# Nanobody mutations at the surface of an HPt domain

A tryptophan near the C-terminus, set among prolines, alanines and arginines, is a distinctive feature of the target, an HPt domain-containing protein from Actinomycetes. The binder is a nanobody (VHH). All structures and binding outcomes described here are computed rather than measured.

Target sequence: MTEQPVHDAVAALWERFRPLVSSRIETLERFAEGDPRLGAGEAARAAHNLAGALGSYGRHDGSRTARRIEQALRADTPLPEAWLRNEVARLRAEVQ

Starting nanobody: QVQLQESGGGLVQAGGSLRLSCAASGNVDNILLMGWYRQAPGKEREFVASIMDDGGIYYADSVKGRFTISRDNAKNTVYLQMNSLKPEDTAVYYCAVLLLIPGDDFGDNSYWGQGTQVTVSS

The predicted pose of the binder on its target:
């Protein structure tokens, strides 16, 4: 009886896509730091993709945090900048 | 789906105080942000203060030390105590609520009050 085939497959998939996840978090970090090359739409798209991907890899805390960031970035309500920086830092920590 | 009722604005001399309140009702589950924004004539709407769902409290630099935001959790009501008011605080003040909605639908989840005028005379 194979007791870990699902765990092994998910772990392999996660390691394969970890660099992409890290790159998208870096996009959010650069946006939160005020990089003039990044717009809120691009940042919201990165957060959207992170929420979906992290959920698929069983990273539910990270998926939830990414969804919070996405909805805040797409809202008509201007964000507190310090809150955004804190949420992106939380996302980075939850992914590692 | 969310109704916002603001009150407390008015005319006050510089150095005076006002207290704004905003009651949220309707479908108020999963509030991410309750806060205050303001818009002076000819200017864009700007952030003033907010309380986040994790309890974090944030202020614009221009009001720190003078304004205090608080929330009555039982009534879904947020307050803005404005002390040491200055003529540059003159604006229409808006209450805002941002909901956090589960799933992939990210339509506009922002709700805004009608605004209450605050006028600070010198």
């Amino acid at each position: 009886m194979t007791e870990q085939p699902v765990h092994d497959a998910v772990a392999a998939l996660w390691e394969r896509f970890r660099p992409l996840v890290s790159s998208r978090i870096e996009t959010l970090e650069r946006f939160a730091e005020g990089d003039p090359r990044l717009g809120a739409g691009e940042a919201a798209r990165a957060a959207h993709n992170l929420a979906g991907a992290l959920g698929s890899y069983g990273r539910h805390d990270g998926s939830r945090t990414a969804r919070r960031i996405e909805q805040a970035l797409r809202a008509d309500t201007p964000l507190p900048e310090a809150w955004l920086r804190n949420e992106v830092a939380r996302l980075r920590a939850e992914v590692q | 789906q969310v109704q916002l009722q603001e009150s407390g604005g008015g005319l006050v001399q510089a150095g005076g105080s006002l207290r704004l309140s905003c009651a949220a009702s309707g479908n108020v589950d999963n509030i991410l942000l309750m806060g205050w924004y303001r818009q002076a004539p000819g200017k864009e709407r700007e952030f003033v203060a907010s309380i986040m769902d994790d309890g974090g409290i944030y202020y614009a630099d221009s009001v720190k030390g003078r304004f205090t935001i608080s929330r009555d959790n039982a009534k879904n009501t947020v307050y803005l105590q404005m002390n040491s008011l200055k003529p540059e605080d003159t604006a229409v003040y808006y209450c805002a609520v941002l909901l956090l909605i589960p799933g992939d639908d990210f339509g506009d989840n922002s709700y805004w009050g009608q605004g209450t005028q605050v006028t600070v005379s010198s």

Numbering runs sequentially along each chain and follows no antibody scheme. Every mutation is in the nanobody, and each mutant is compared with the parent sequence, meaning the best design up to that point. The starting nanobody has no reliably modelled position on the target, so its residues have no assignable contacts.

## The three CDR loops

L32I/L33I/S50R/L100V reshapes aliphatic side chains in CDR1 and CDR3 and adds a positive charge to CDR2. The mutant is a poorer predicted binder, and its placement remains uncertain.

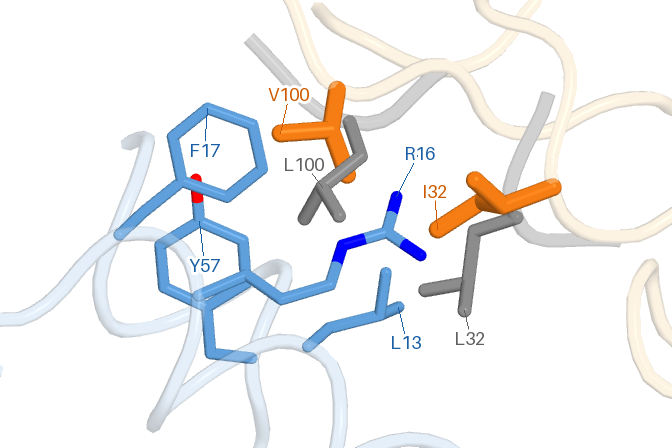
L100V and L32I, with the parent overlaid on the mutant's pose, near target Leu13, Arg16, Phe17 and Tyr57 (old side chains gray, new ones orange, target residues blue). The close-ups each come from a single predicted structure, whose polar contacts are dashed; a bond that most other predictions lack is treated as absent in the text.

S50N/I101Y puts an amide in CDR2 and an aromatic ring in CDR3. It comes out behind in the prediction, with no dependable contacts to explain why.

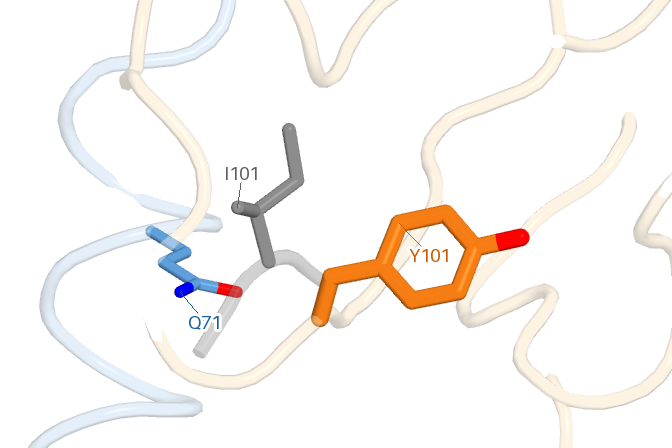
I101Y beside target Gln71.

L33I/F106L swaps a CDR1 leucine for its isomer and removes a ring from CDR3. The modelled interaction gets weaker, and the nanobody still has no defined site.

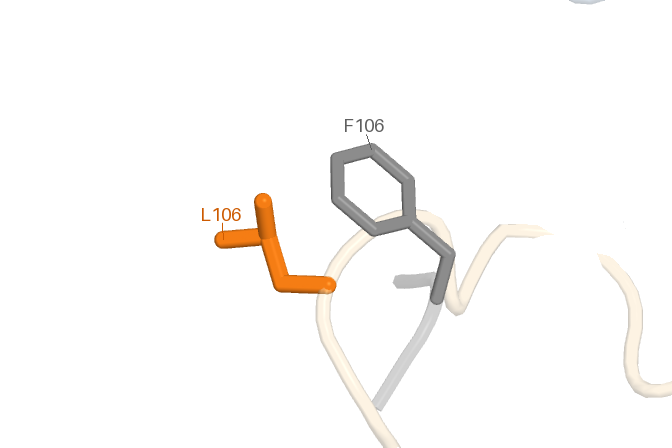
F106L, with the parent overlaid and no target residue near enough to draw.

D53L/Y58F/G103H/S110Y strips a charge and a hydroxyl from CDR2 while enlarging two CDR3 residues. The result is a predicted loss, again without a trustworthy pose.

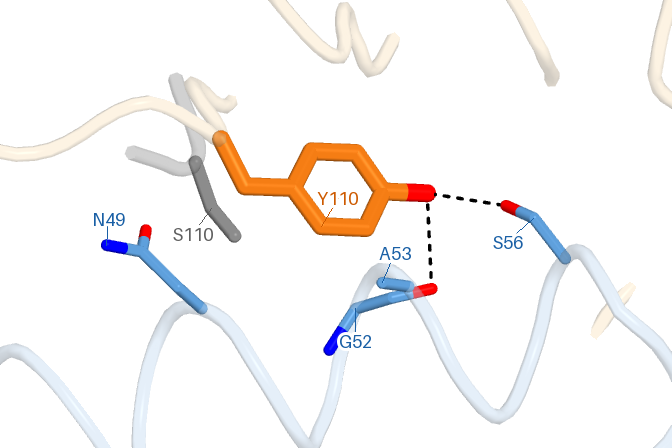
S110Y, with the parent overlaid, near target Asn49, Gly52, Ala53 and Ser56.

M52G/D54G/Y58F/N109Y removes two CDR2 side chains, repeats the loss of the Tyr58 hydroxyl and adds a tyrosine to CDR3. These mutations are predicted to destabilize the complex, whose geometry stays unresolved.

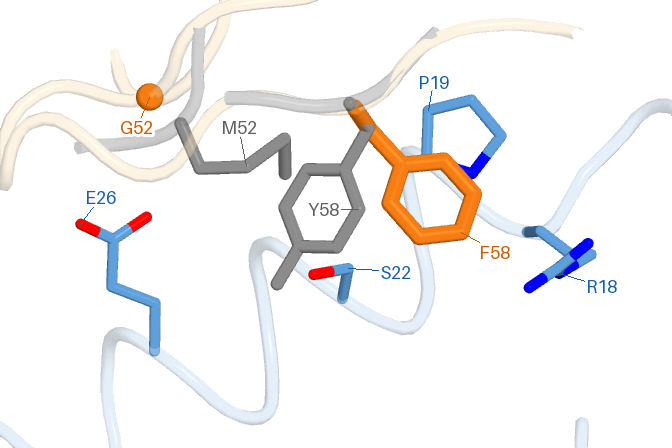
Y58F and M52G, with the parent overlaid, near target Arg18, Pro19, Ser22 and Glu26.

S50R/L98E/P102F/F106V introduces opposite charges in CDR2 and CDR3, and adds one CDR3 ring while removing another. This mutant too is a poorer predicted binder that cannot be placed with confidence.

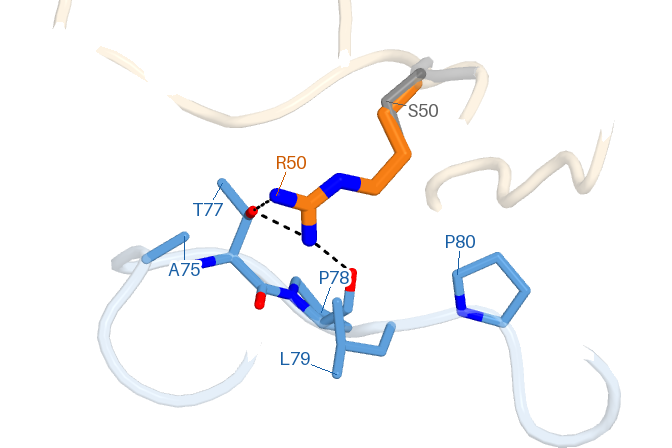
S50R, with the parent overlaid, near target Ala75, Thr77, Pro78, Leu79 and Pro80.

## CDR2 and the base of CDR3

M52F/D54N/Y58G/I101T gives CDR2 a ring at position 52, takes one away at 58 and neutralizes Asp54, while making CDR3 more polar. It falls behind in the prediction and settles on no clear site.

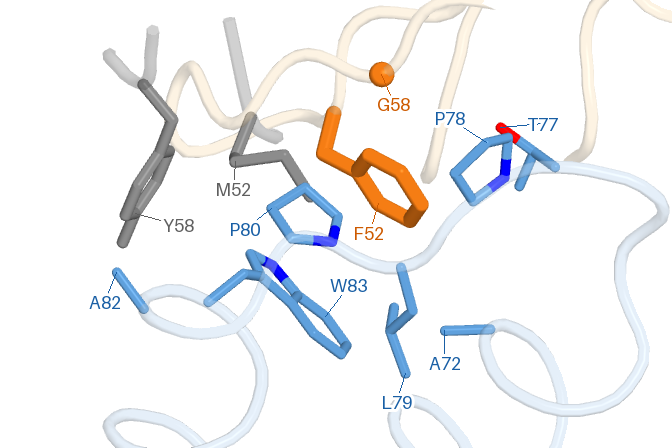
M52F and Y58G near target Ala72, Thr77, Pro78, Leu79, Pro80, Ala82 and Trp83.

M52F/A96L pairs the same phenylalanine with a larger residue at the base of CDR3, where neither Met52 nor Ala96 has a known partner. The predicted gain is large, and the mutant becomes the parent sequence. A defined pose now appears, with binder Phe52 lying against target Pro80 and Trp83, and binder Leu96 only grazing target Thr77. A flat, nonpolar ring suits proline and tryptophan surfaces, so Phe52 is the likelier contributor, although it is not tested alone. The preceding mutant shows that it is not sufficient in every setting, perhaps because Tyr58 is missing there.

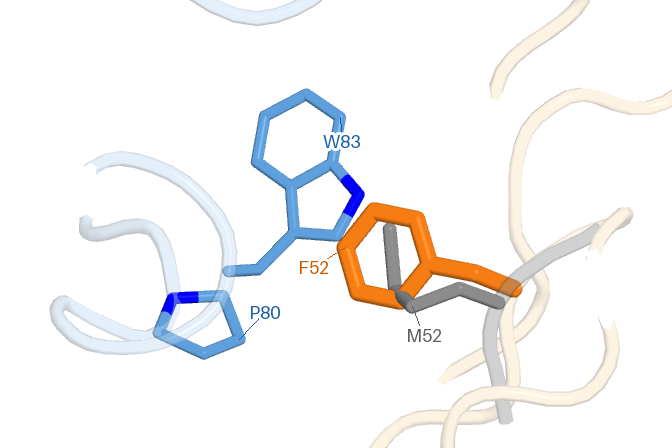
M52F with target Pro80 and Trp83.

## CDR3 and the target from Arg67 to Thr77

L96A/L98I/I101F/D104G restores Ala96 and alters three more CDR3 positions. In the parent, Leu96 grazes target Thr77, Leu98 rests on target Ala75, the Ile101 backbone hydrogen-bonds to target Gln71, and Asp104 has no lasting contact. The mutant is a better predicted binder, and all four mutations are carried forward.

Binder Ile98 reaches both Ala75 and Thr77, while Ala96 and Phe101 keep their predecessors' contacts, suggesting that the leucine at 96 is dispensable. Gly104 brushes target Arg67 and Arg74. The backbone of binder Asp105, Phe106 and Gly107 gives up its hydrogen bonds to Arg74, but Phe106 now packs against Gln71 and Arg74, and binder Asn109 against Ala75. A flexible glycine may let the loop settle into this closer fit, though no single mutation can be credited.

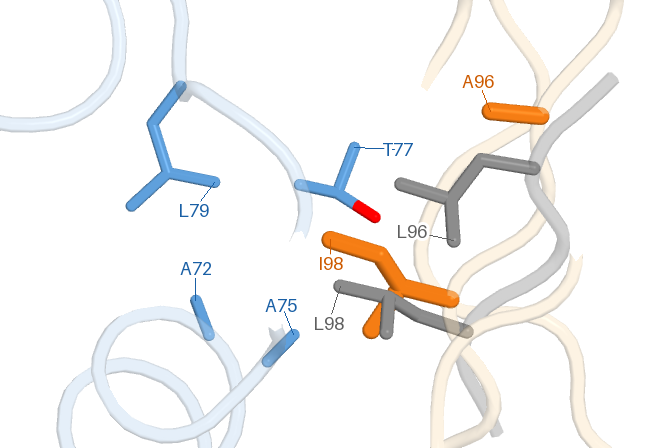
L98I and L96A with target Ala72, Ala75, Thr77 and Leu79.

F106I/N109L replaces the ring lying on target Gln71 and Arg74, along with the asparagine that hydrogen-bonds to the Gln71 backbone and touches Ala75. The modelled interaction gets much weaker, and the pose becomes uncertain. Isoleucine offers no flat face to those long target side chains, and leucine cannot form the amide's hydrogen bond; either loss could be responsible.

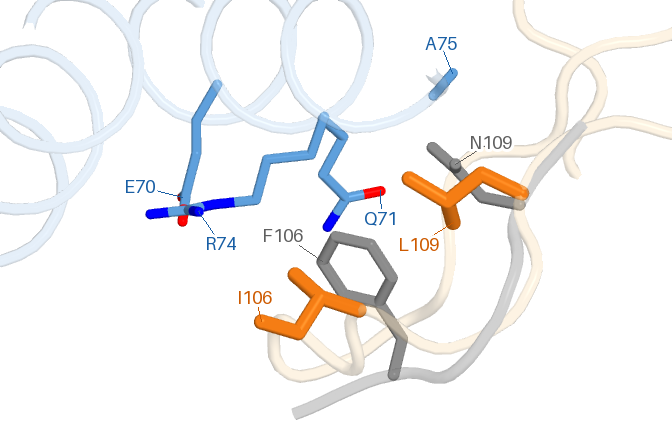
N109L and F106I with target Glu70, Gln71, Arg74 and Ala75.

L99R/S110N changes a leucine in marginal contact with target Gln71 and a serine hydrogen-bonded to the backbone of target Asp76. Predicted binding is essentially unchanged, and the parent sequence is retained. Binder Arg99 is as peripheral as the leucine. Asn110 keeps the bond to Asp76, adds one to target Thr77 and packs against Ala75, while binder Leu32 gains contact with target Trp83. These additions bring no net benefit, possibly because an arginine near an arginine-rich surface offsets them.

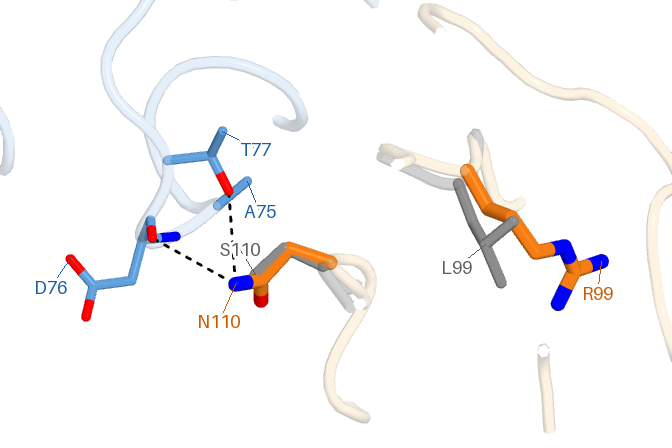
S110N and L99R with target Ala75, Asp76 and Thr77.

D108V/S110N replaces the same Asp76-bonded serine, together with an aspartate that has no persistent target contact. This pair is predicted to stabilize the complex and enters the parent sequence. Binder Asn110 packs against target Ala75 and hydrogen-bonds to Thr77, now without the bond to Asp76; its longer side chain plausibly suits the junction of helix and loop. Val108 has no steady partner either, so the contacts do not explain any share it has in the gain.

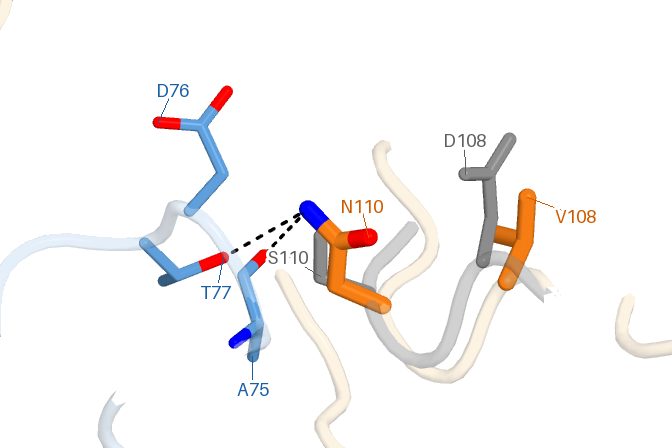
S110N and D108V with target Ala75, Asp76 and Thr77.

## The Pro80–Trp83 patch and the Gln71 helix

F52L/D54G/Y58E/L99F alters three CDR2 residues and the leucine at the edge of target Gln71. In the parent, Phe52 covers target Pro80 and Trp83, and Asp54 sits near the like charge of target Glu87. Tyr58 packs against Pro80, Ala82 and Trp83 and hydrogen-bonds to target Asn86. The mutant comes out far behind in the prediction and has no reliable pose. Removing both rings and putting a carboxylate on a nonpolar patch probably outweighs any relief of repulsion at position 54.

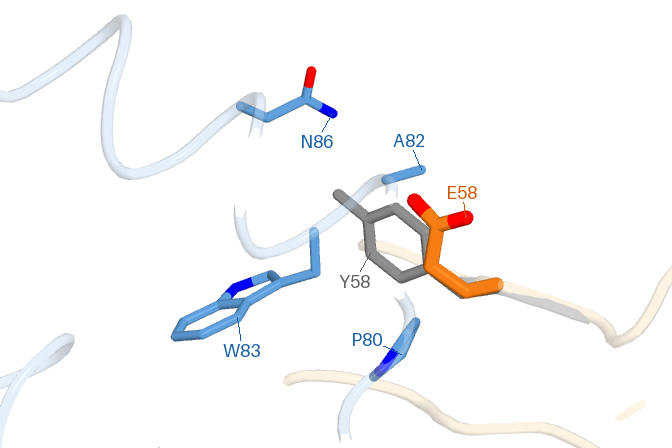
Y58E, overlaid on the parent's pose, with target Pro80, Ala82, Trp83 and Asn86.

F52Y/F106I adds a hydroxyl to the ring on target Pro80 and Trp83 and removes the ring on target Gln71 and Arg74. A large predicted loss follows. Binder Tyr52 keeps Trp83 but loses Pro80, and Ile106 keeps Arg74 but loses Gln71. Each phenylalanine seems to bridge neighbouring target residues in a way its substitute cannot, though their effects are not separated.

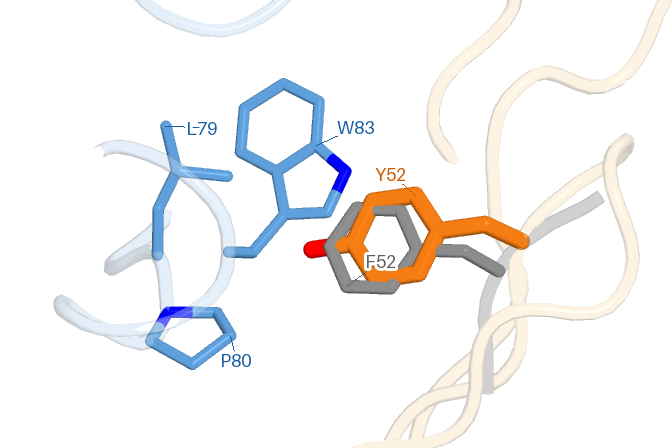
F52Y with target Leu79, Pro80 and Trp83.

L32V/F52Y/D54E/N109L shortens the CDR1 leucine resting on target Arg68 and Ala72 and lengthens the acid near target Glu87. It also changes Phe52, on Pro80 and Trp83, and Asn109, bonded to the Gln71 backbone. This is a far poorer predicted binder, with no well-defined placement. F52Y and N109L each occur in an earlier large loss, which casts suspicion on both without clearing the other two mutations.

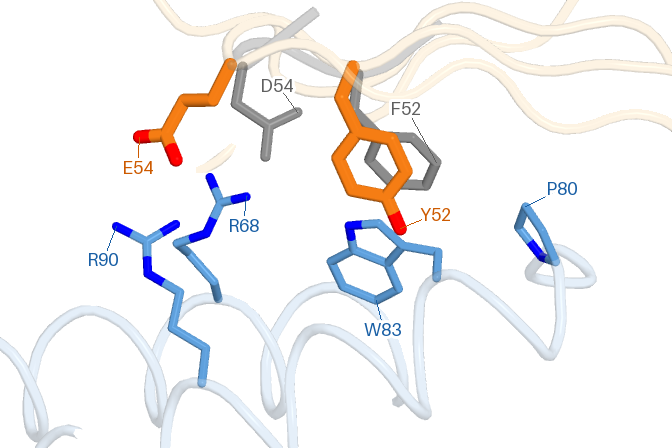
F52Y and D54E, overlaid on the parent's pose, with target Arg68, Pro80, Trp83 and Arg90.

P102D/N109T replaces a proline that just reaches target Arg67, and the asparagine held against target Gln71 and Ala75. The mutations are predicted to destabilize the complex severely, leaving the pose in doubt. Threonine is polar but may be too short to reach the Gln71 backbone, and losing the proline may loosen CDR3. An acid near Arg67 evidently does not compensate.

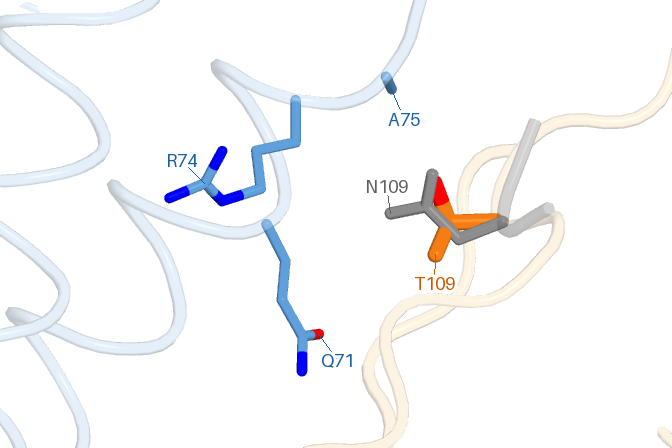
N109T with target Gln71, Arg74 and Ala75.

D54E/Y58V extends the acid near target Glu87 and removes the tyrosine that spans target Pro80, Ala82, Trp83 and Asn86. The modelled interaction gets weaker, and the nanobody shifts. Binder Glu54 forms salt bridges with target Arg68 and Arg90 but stays near Glu87, while Val58 lies against target Pro78, Leu79 and Pro80. Binder Tyr37 trades its packing on Thr77 and Pro78 and its bond to the Pro78 backbone for a hydrogen bond to Thr77. Binder Phe47 gains Pro78, and Leu32 gains Gln71. The salt bridges apparently cannot make up for the missing tyrosine and the displaced framework.

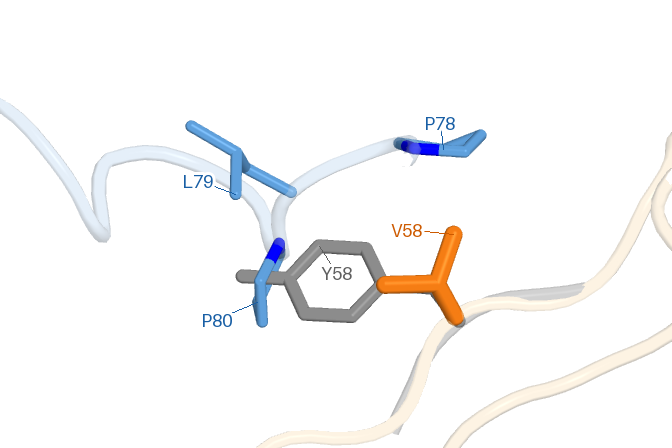
Y58V, with the parent overlaid, near target Pro78, Leu79 and Pro80.

## The interface as a whole

The best design is M52F/L98I/I101F/D104G/D108V/S110N, a far better predicted binder than the starting nanobody, with a confidently modelled interface.

Final nanobody: QVQLQESGGGLVQAGGSLRLSCAASGNVDNILLMGWYRQAPGKEREFVASIFDDGGIYYADSVKGRFTISRDNAKNTVYLQMNSLKPEDTAVYYCAVILLFPGGDFGVNNYWGQGTQVTVSS

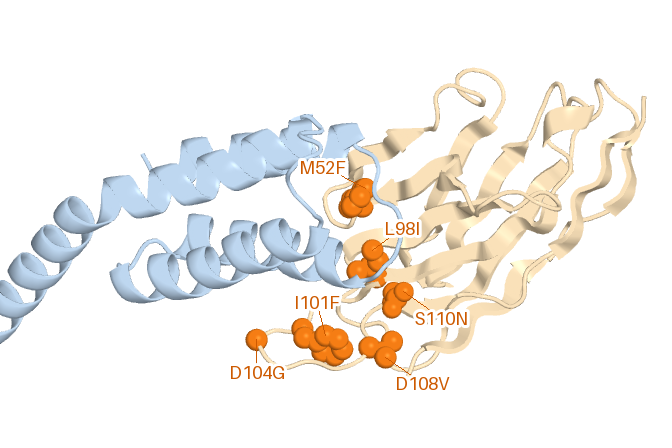
The final complex, with the target in pale blue, the nanobody in pale orange and side chains that differ from the start as orange spheres.

The predictions favor aromatic cover for the target's Pro80–Trp83 patch, supplied by binder Phe52 and Tyr58, whose hydroxyl also reaches target Asn86. Framework Tyr37, Phe47 and Trp112 extend that cover over target Thr77, Pro78 and Pro80. Along the neighbouring helix, they favor a ring at binder position 106 against Gln71 and Arg74, and an asparagine at 109 for the Gln71 backbone. Binder Ile98 and Asn110 fit against Ala75 and Thr77. Binder Leu32 and Leu100 pack along target Arg68, which also forms a salt bridge with binder Asp53.

Because every mutant combines several mutations, these preferences are inferences. The predictions argue against shrinking the side chains at 52, 58 or 106, adding a hydroxyl at 52, replacing the amide at 109, or trading aromatic packing for extra salt bridges.